Designing a nanobody against an Actinomycetes carboxypeptidase family protein

An arginine, long and positively charged, follows a tyrosine and a phenylalanine on one strand of the target, a carboxypeptidase family protein from Actinomycetes. Around it lie other strands and loops that carry prolines and further aromatic rings. The binder is a nanobody, a single antibody domain whose variable loops are called CDR1, CDR2 and CDR3.

Target sequence: MLGIVRRSALAGALAMSLAVATVGFAPPSAAATPPYGLLKLVFRCAHVGSVSVKVVGPGVAASARDDNGTHYFRGRPGAYRVKRLANGRIAPRSRLIQIPKFSTRTVNVCSLKWPGRP

Starting nanobody: QLQLVESGGGLVQPGGSLRLSCEASGFTLSNYDMAWYRQAPGKQRELVAFISTSGSAGYADSVKGRFTISRDNAKNTVYLQMNSLRPEDTAIYYCAKFDSSSPHIFKLYWGKGTPVTVSS

A model of the two together, with the target as the first chain:
Amino acid sequence: MLGIVRRSALAGALAMSLAVATVGFAPPSAAATPPYGLLKLVFRCAHVGSVSVKVVGPGVAASARDDNGTHYFRGRPGAYRVKRLANGRIAPRSRLIQIPKFSTRTVNVCSLKWPGRP
Amino acid sequence: QLQLVESGGGLVQPGGSLRLSCEASGFTLSNYDMAWYRQAPGKQRELVAFISTSGSAGYADSVKGRFTISRDNAKNTVYLQMNSLRPEDTAIYYCAKFDSSSPHIFKLYWGKGTPVTVSS
Repeated sequence: MLGIVRRSALAGALAMSLAVATVGFAPPSAAATPPYGLLKLVFRCAHVGSVSVKVVGPGVAASARDDNGTHYFRGRPGAYRVKRLANGRIAPRSRLIQIPKFSTRTVNVCSLKWPGRP
Repeated sequence: QLQLVESGGGLVQPGGSLRLSCEASGFTLSNYDMAWYRQAPGKQRELVAFISTSGSAGYADSVKGRFTISRDNAKNTVYLQMNSLRPEDTAIYYCAKFDSSSPHIFKLYWGKGTPVTVSS
């Protein structure tokens, strides 16, 4: 009588094998949350020299420095703070910029019309 | 000797299909995020599709469901399959390489472009 009940208890081992059958790769759709936006940083700074810019957003900080050129920041859609640092010839400025998906927003880094505060 | 060469453009009727190719030379394509942009006459160049190094893809709303970006690393080539083409898809199509000096700040390298005309 009790030996038959013990054989029924072996069904528990089958349950453990079912839990291990999961494949170990993530689906591409979960990793592919791409729409990204672009921030185009234009450095036309010849007479003030090299200028540094920091871009700060959700969990992200990045920097660019140039006197003549173009750099792109790629980030998730959302609000980003763009900080122009002083270099002795141009005033520091800070500006909040919304970057929608698949959009490009342009900042002319050495423009005198840069609104905001240090 | 870094080059991006687009091909496969041409004249096609509305509703038709084209497959664009972008062959890279002088670098290993799989190490970089890649994109397709397009520029219609008198318009700014706009992002159409991109593919990350991991193979994740994204599309502009105007082409979603009609266009597919893909990568063949063995051929060092990125593709854009364009289906159900419309006259508003008429543009010069450019392949772009994201040349990153940091995880978030980069420069874009452009191919020469391939013209696509969708004419009714």

Every structure and binding effect here is predicted by computation, and none is measured. Residues are numbered sequentially along each chain, without an antibody numbering scheme. Each trial makes substitutions in the baseline, the best nanobody so far, and is compared with it. The first baseline is the starting design, which has no reliably modelled position on the target.

Problem 1. What happens with serine in place of Asp33 in CDR1 and tryptophan in place of Phe98 in CDR3?

Solution. The pair is predicted to diminish binding. It removes a negative charge and enlarges an aromatic ring, but neither design can be placed on the target with confidence, so contacts cannot explain the loss.

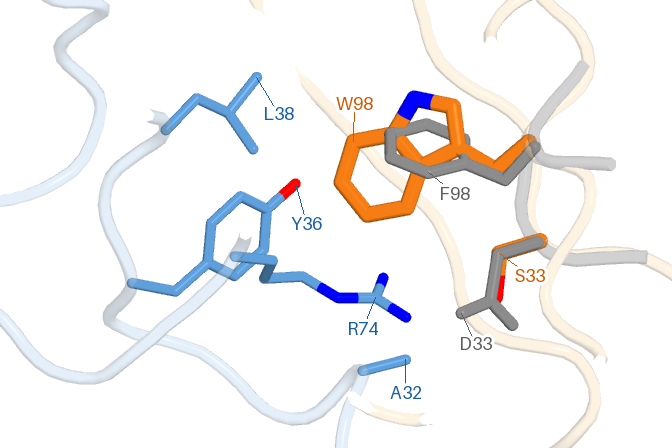
Serine in place of Asp33 and tryptophan in place of Phe98, overlaid with old side chains gray, new ones orange, and target Ala32, Tyr36, Leu38 and Arg74 blue. Only one of the repeated predictions is pictured each time, with dashes for its possible hydrogen bonds; the text follows the consensus of the predictions, so the two can differ.

Problem 2. How does the design fare with glutamine in place of Ala57 in CDR2 and glutamate in place of Lys107 in CDR3?

Solution. It is a poorer predicted binder. One side chain grows and another reverses its charge, but again there is no dependable pose to interpret.

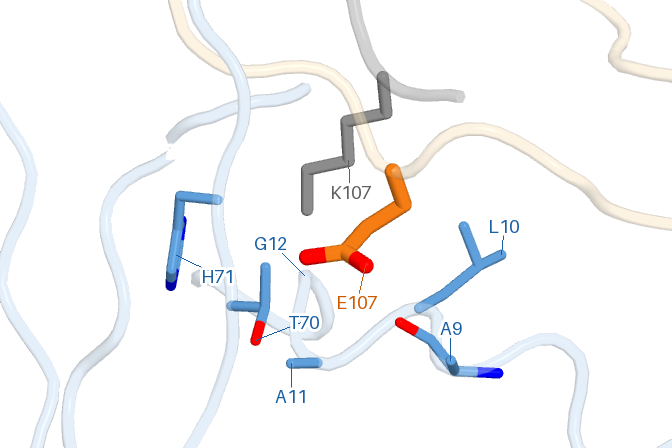
Glutamate in place of Lys107, overlaid near target Leu10, Thr70 and His71.

Problem 3. What follows from aspartate in place of Gly58 in CDR2 and glycine in place of His104 in CDR3?

Solution. The pair is predicted to be harmless, leaving binding about the same. Asp58 forms a salt bridge with target Lys101 and rests against target Phe102, while Gly104 shares a backbone hydrogen bond with target Arg74. These plausible contacts bring no net gain, and the starting design remains the baseline.

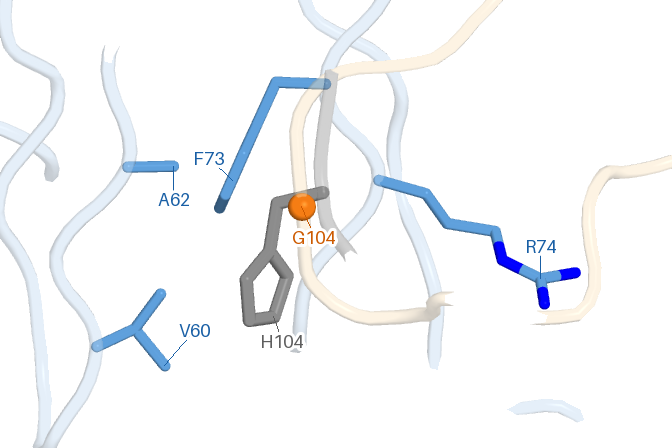
Glycine in place of His104, with target Val60, Ala62, Phe73 and Arg74.

Problem 4. What is the effect of tyrosine in place of Ser100 and isoleucine in place of Leu108, both in CDR3?

Solution. Together they are predicted to boost binding greatly, and both enter the baseline. The nanobody now has a defined pose, with Tyr100 hydrogen bonding to target Arg74 and Ile108 lying against target Tyr72. Tyrosine carries its hydroxyl farther out than serine, and isoleucine offers a nonpolar surface to a ring. The two may hold the loop along the target strand, though their contributions cannot be separated.

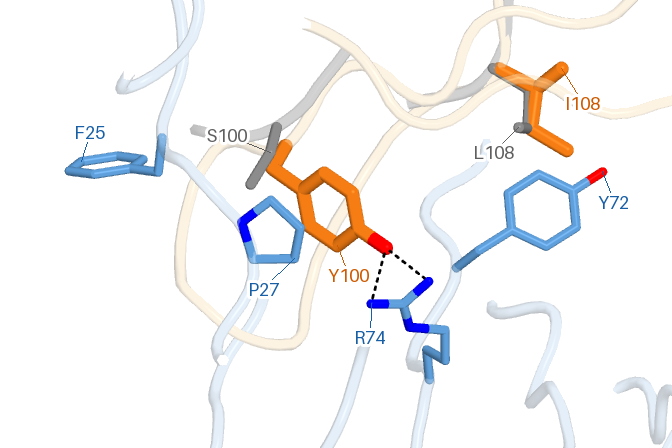
Tyrosine in place of Ser100 and isoleucine in place of Leu108, overlaid near target Tyr72 and Arg74.

Problem 5. What if CDR2 carries arginine in place of Phe50 and valine in place of Thr53?

Solution. This is a far poorer predicted binder. In the baseline, Phe50 lies against target Ala32 and Pro34, and Thr53 grazes target Leu2. The variant sits differently, with Arg50 on target Met16 and Val53 without a lasting partner. A charged side chain may be ill suited to the nonpolar patch that the ring covers.

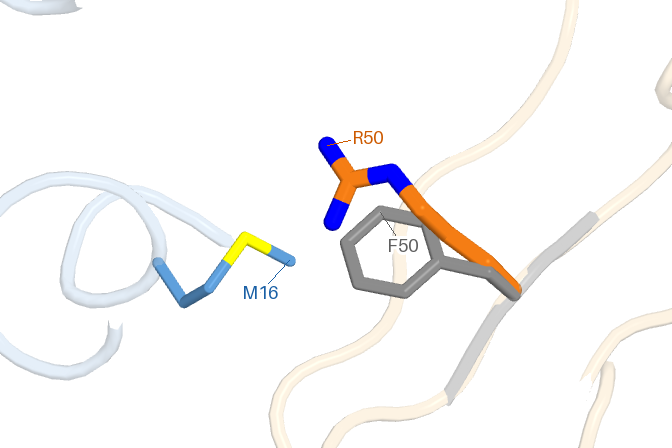
Arginine in place of Phe50, overlaid near target Met16.

Problem 6. How does binding respond to asparagine in place of Asp33 and aspartate in place of Ile105 in CDR3?

Solution. The pair is predicted to be very harmful, and no reliable pose remains. In the baseline, Asp33 forms a salt bridge with target Arg74, and Ile105 nestles against target Ala62, Ser63, Ala64 and Phe73. Asparagine lacks the charge for the bridge, while aspartate brings charge to a largely nonpolar surface. Either could account for the loss.

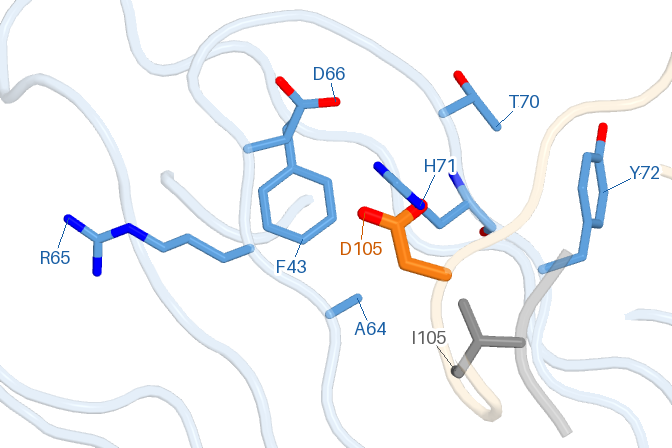
Aspartate in place of Ile105, overlaid near target Ala64, Asp66, His71 and Tyr72.

Problem 7. What comes of arginine in place of Ser56 and leucine in place of Gly58, both in CDR2?

Solution. They are predicted to diminish binding sharply. The small baseline residues only brush the surface, Ser56 at target Ala32 and Pro34, and Gly58 at target Phe102. The variant takes another pose, where Leu58 meets target Pro28 and Arg56 holds no consistent contact. The larger pair may not fit the earlier arrangement.

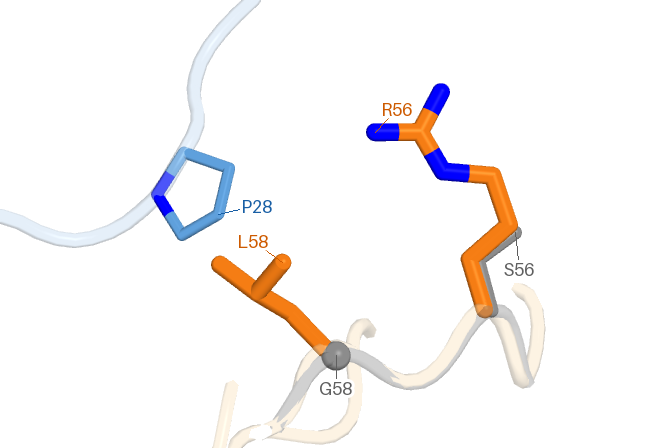
Arginine in place of Ser56 and leucine in place of Gly58, overlaid near target Pro28.

Problem 8. What happens with glutamine in place of Gly58 and glutamate in place of Ser101 in CDR3?

Solution. The variant is a better predicted binder and becomes the baseline. Where Gly58 only skims target Phe102, Gln58 lies against target Tyr36 and Phe102 and hydrogen bonds to the backbone of target Pro34. Ser101 has no regular partner, whereas Glu101 hydrogen bonds to target His71. The pose shifts, and both longer polar side chains seem to span gaps that the short residues leave open.

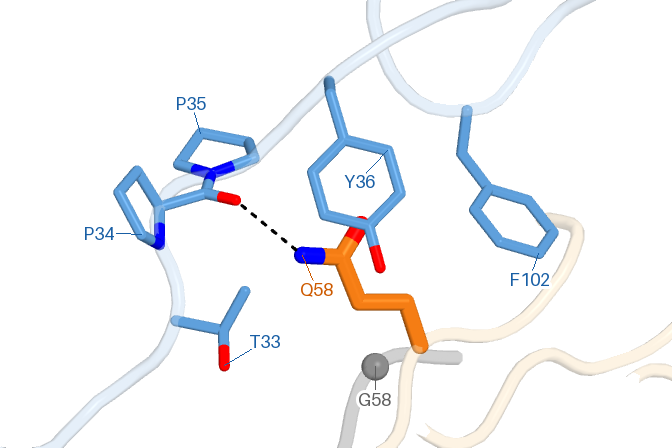
Glutamine in place of Gly58, with target Pro34, Pro35, Tyr36 and Phe102.

Problem 9. What is the effect of histidine in place of Ser56 and tryptophan in place of Phe106 in CDR3?

Solution. The substitutions are predicted to be very harmful, leaving the pose uncertain. In the baseline, Ser56 touches target Thr33, while Phe106 fits among target Leu38, Tyr72 and Arg74 and shares a backbone hydrogen bond with that tyrosine. Tryptophan may be too large for this space, although the histidine could also be responsible.

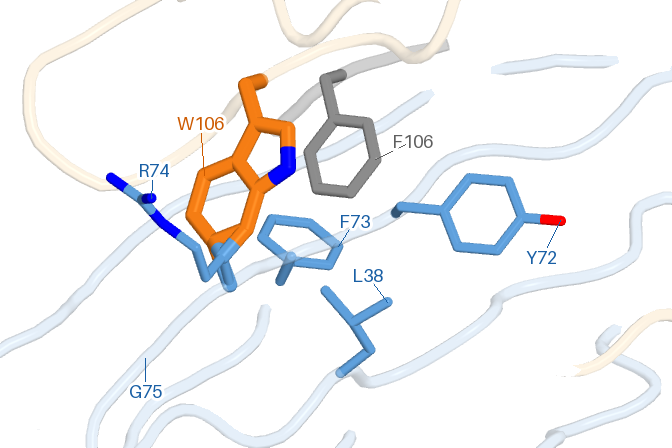
Tryptophan in place of Phe106, with target Leu38, Tyr72 and Arg74.

Problem 10. How does the design fare with arginine in place of Phe50 and glycine in place of Ser56?

Solution. It is a poorer predicted binder. Phe50 in this baseline presses against target Tyr36, Arg74 and Phe102, whereas Arg50 makes only glancing contact with target Tyr36, Leu38 and Arg74. Gly56 loses the serine's contact with target Thr33. Looser packing and a positive charge beside the target's arginine are both plausible costs.

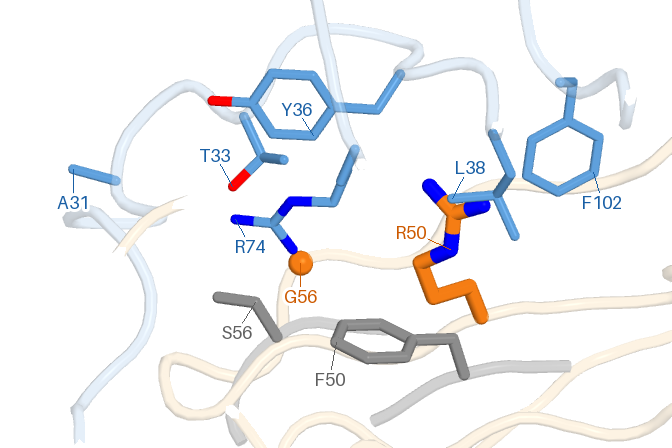
Arginine in place of Phe50 and glycine in place of Ser56, with target Thr33, Tyr36, Arg74 and Phe102.

Problem 11. What if CDR3 carries methionine in place of His104 and leucine in place of Phe106?

Solution. The pair is predicted to diminish binding greatly, and the nanobody can no longer be placed reliably. Baseline His104 lies against target Val60 and Phe73 and hydrogen bonds to the backbone of target Arg74 through both its backbone and its side chain. Methionine cannot replace that side-chain bond, and leucine lacks the flat ring that Phe106 sets between target Tyr72 and Arg74. Both losses may loosen the loop.

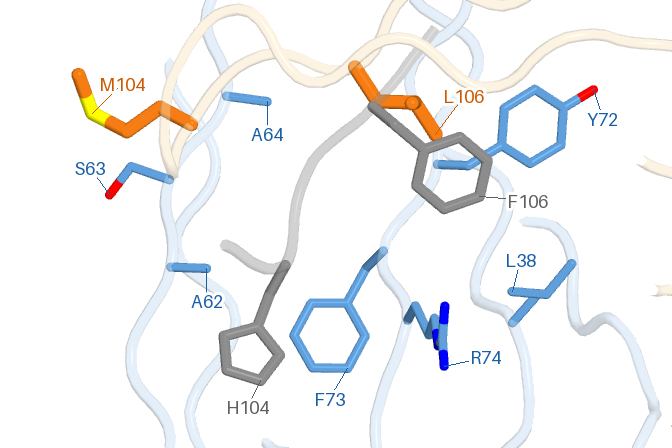
Methionine in place of His104 and leucine in place of Phe106, overlaid near target Leu38, Tyr72, Phe73 and Arg74.

Problem 12. What follows from valine in place of Phe50 and aspartate in place of Tyr100?

Solution. The pair is predicted to be helpful, and both substitutions are carried forward. Asp100 turns the tyrosine's hydrogen bond with target Arg74 into a salt bridge. Val50 keeps only target Phe102 among the ring's partners. As the pose shifts, Gln58 gains contact with target Pro35, and Lys107 loses a salt bridge with target Asp66. The gain may reflect the new charge pairing, room freed by the smaller valine, or both.

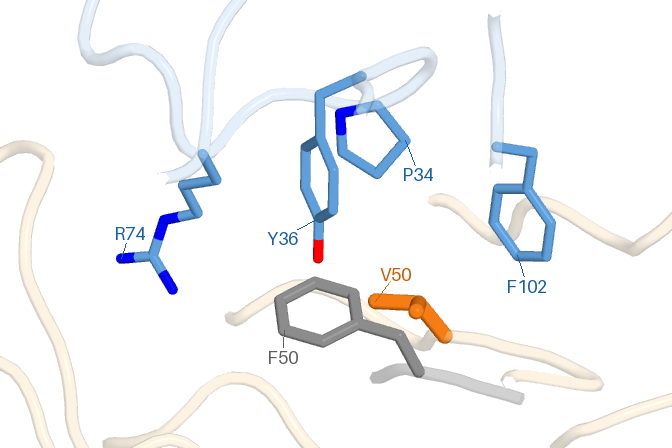
Valine in place of Phe50, with target Pro34, Tyr36, Arg74 and Phe102.

Problem 13. How does binding respond to serine in place of Phe98 and threonine in place of Ile105?

Solution. These substitutions are predicted to diminish binding. Phe98 rests on target Tyr36, and Ile105 on target Ala62, Ser63 and Phe73. In the variant's shifted pose, Ser98 merely brushes target Arg74, and Thr105 skims target Ala62, Ser63 and Tyr72. Smaller, more polar side chains probably cover these surfaces less well.

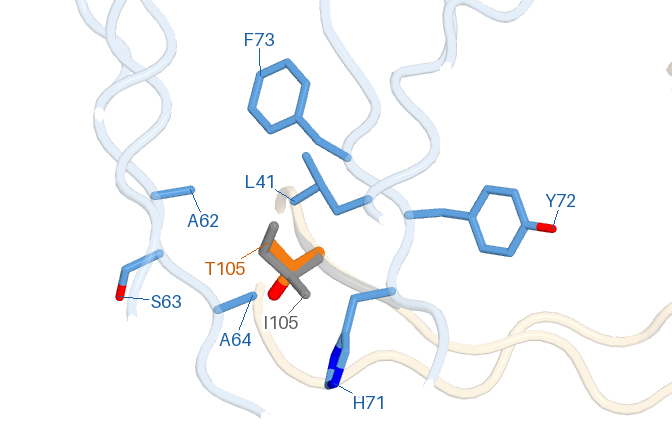
Threonine in place of Ile105, with target Ala62, Ser63, Tyr72 and Phe73.

Problem 14. What comes of tryptophan in place of Ser52 and isoleucine in place of Gln58, both in CDR2?

Solution. The result is a far poorer predicted binder. Ser52 lightly touches target Pro34, and Trp52, for all its size, only grazes target Ala32 and Thr33. Ile58 keeps the glutamine's contacts with target Pro34 and Phe102 but misses Pro35, and binder Val50 also parts from target Phe102. Added bulk or branching may disturb how CDR2 meets these loops.

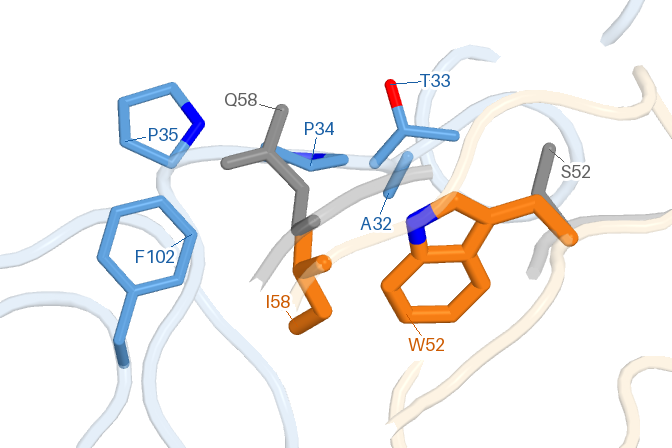
Tryptophan in place of Ser52 and isoleucine in place of Gln58, with target Ala32, Pro34, Pro35 and Phe102.

Problem 15. What happens with phenylalanine in place of Val50 and leucine in place of Ile108?

Solution. Restoring these starting residues is predicted to be very harmful. Phe50 meets target Pro34 and Tyr36 instead of Phe102, while Leu108, like isoleucine, lies on target Tyr72. The pose shifts, and Gln58 loses target Pro35 and Phe102. New contacts do not compensate, although binder Asp61 forms a salt bridge with target Lys101, and binder Phe98 and Phe106 reach target Arg74 and Phe73, respectively. The larger ring may displace CDR2, but the leucine could matter too.

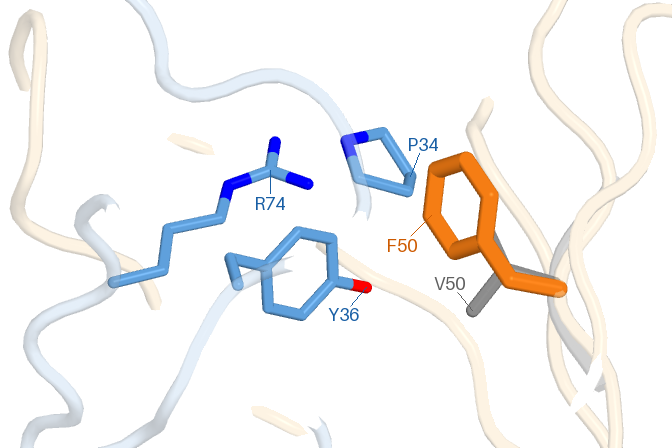
Phenylalanine in place of Val50, overlaid near target Pro34, Tyr36 and Arg74.

Problem 16. What is the effect of alanine in place of Asp33 and leucine in place of Ile108?

Solution. They are predicted to diminish binding sharply. Ala33 loses the salt bridge with target Arg74 and finds no other stable contact, while Leu108 still meets target Tyr72. In the shifted pose, Lys107 regains its bridge with target Asp66, but Val50 leaves target Phe102 and Gln58 leaves target Pro35. The missing charge is a likely cause, yet this trial shares Leu108 with the previous one, so side-chain shape there may also count.

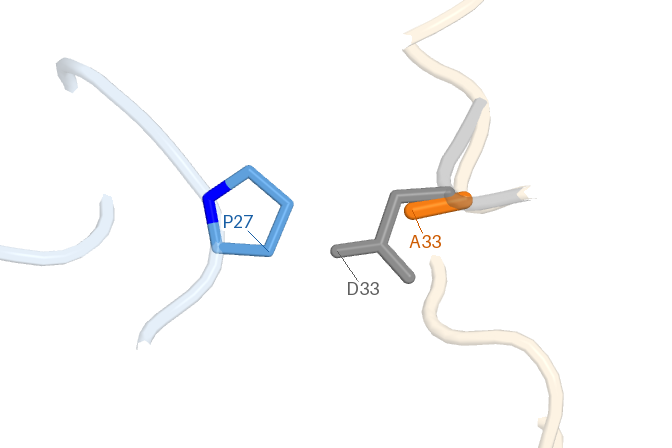
Alanine in place of Asp33, overlaid near target Pro27.

Problem 17. How does the design fare with isoleucine in place of His104 and serine in place of Phe106?

Solution. It is a much poorer predicted binder and adopts a different pose. His104 and Phe106 pair their backbones with target Arg74 and Tyr72, whereas Ile104 and Ser106 pair with target Arg76 and Arg74, two residues along. Ile104 contacts target Pro58, Val60 and Tyr80, and the packing of the Phe106 ring is gone. Since most residues can make backbone bonds, the original side chains probably help set the loop's alignment.

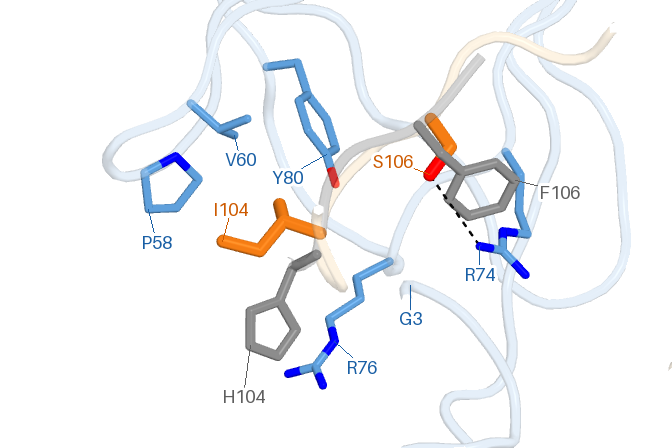
Isoleucine in place of His104 and serine in place of Phe106, overlaid near target Val60, Arg74, Arg76 and Tyr80.

Problem 18. What if CDR3 carries isoleucine in place of His104 and leucine in place of Ile105?

Solution. This pair is predicted to be very harmful, with no trustworthy pose even though Phe106 remains. Isoleucine cannot make the histidine's side-chain hydrogen bond to the backbone of target Arg74, and leucine changes the shape offered to target Ala62, Ser63 and Phe73. Nonpolar character alone appears insufficient along this stretch.

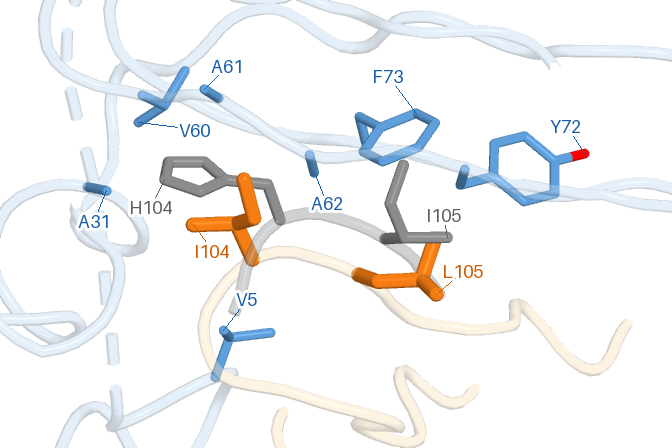
Isoleucine in place of His104 and leucine in place of Ile105, with target Ala31, Val60, Ala62 and Phe73.

Problem 19. What follows from aspartate in place of Phe98 and threonine in place of Phe106?

Solution. The variant is a far poorer predicted binder, and its placement is uncertain. It gives up the ring that meets target Tyr36 and the ring that sits among target Leu38, Tyr72 and Arg74. Short polar side chains probably cannot replace that packing, even when one is acidic and the target has an arginine nearby.

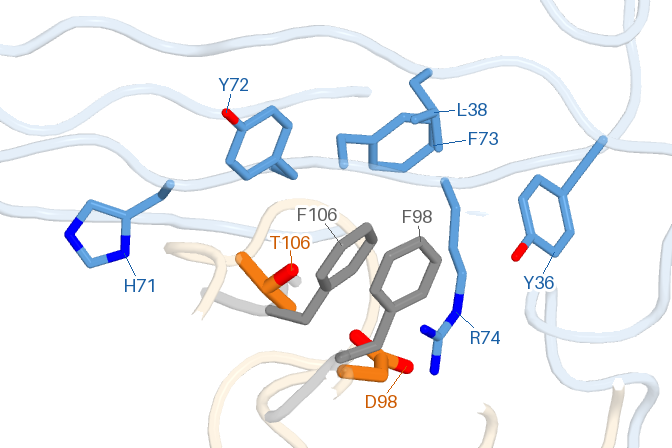
Aspartate in place of Phe98 and threonine in place of Phe106, overlaid near target Tyr36, Leu38, Tyr72 and Arg74.

The best design is the one from trial 12, a far better predicted binder than the start, with a confidently modelled interface. It carries valine in place of Phe50, glutamine in place of Gly58, aspartate in place of Ser100, glutamate in place of Ser101 and isoleucine in place of Leu108.

Final nanobody: QLQLVESGGGLVQPGGSLRLSCEASGFTLSNYDMAWYRQAPGKQRELVAVISTSGSAQYADSVKGRFTISRDNAKNTVYLQMNSLRPEDTAIYYCAKFDDESPHIFKIYWGKGTPVTVSS

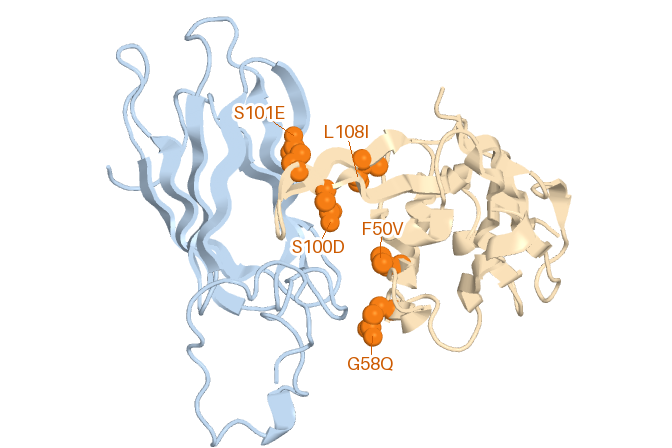
The whole final complex, with the target pale blue, the binder pale orange, and side chains that differ from the start as orange spheres.

The predictions favor a binder that meets target Arg74 with acidic side chains at positions 33 and 100 and lays CDR3 along the arginine's strand. In that loop they favor a hydrogen-bonding ring at His104, a branched nonpolar side chain at Ile105 against target Phe73, and a phenyl ring at Phe106 among target Leu38, Tyr72 and Arg74. On either side, polar Glu101 reaches target His71, nonpolar Ile108 covers target Tyr72, and aromatic Phe98 meets target Tyr36.

Around target Phe102, they favor compact Val50, joined by the nanobody's framework residues Leu47 and Ala60, with the long, polar Gln58 extending to target Pro34 and Pro35. Because the substitutions come in pairs, each preference at a single position is an inference. With that caution, the predictions argue against arginine at binder position 50, added bulk at 52 or 56, loss of the charge at 33, small polar residues at 98 or 105, and replacing His104 or Phe106 once the loop is seated on the strand.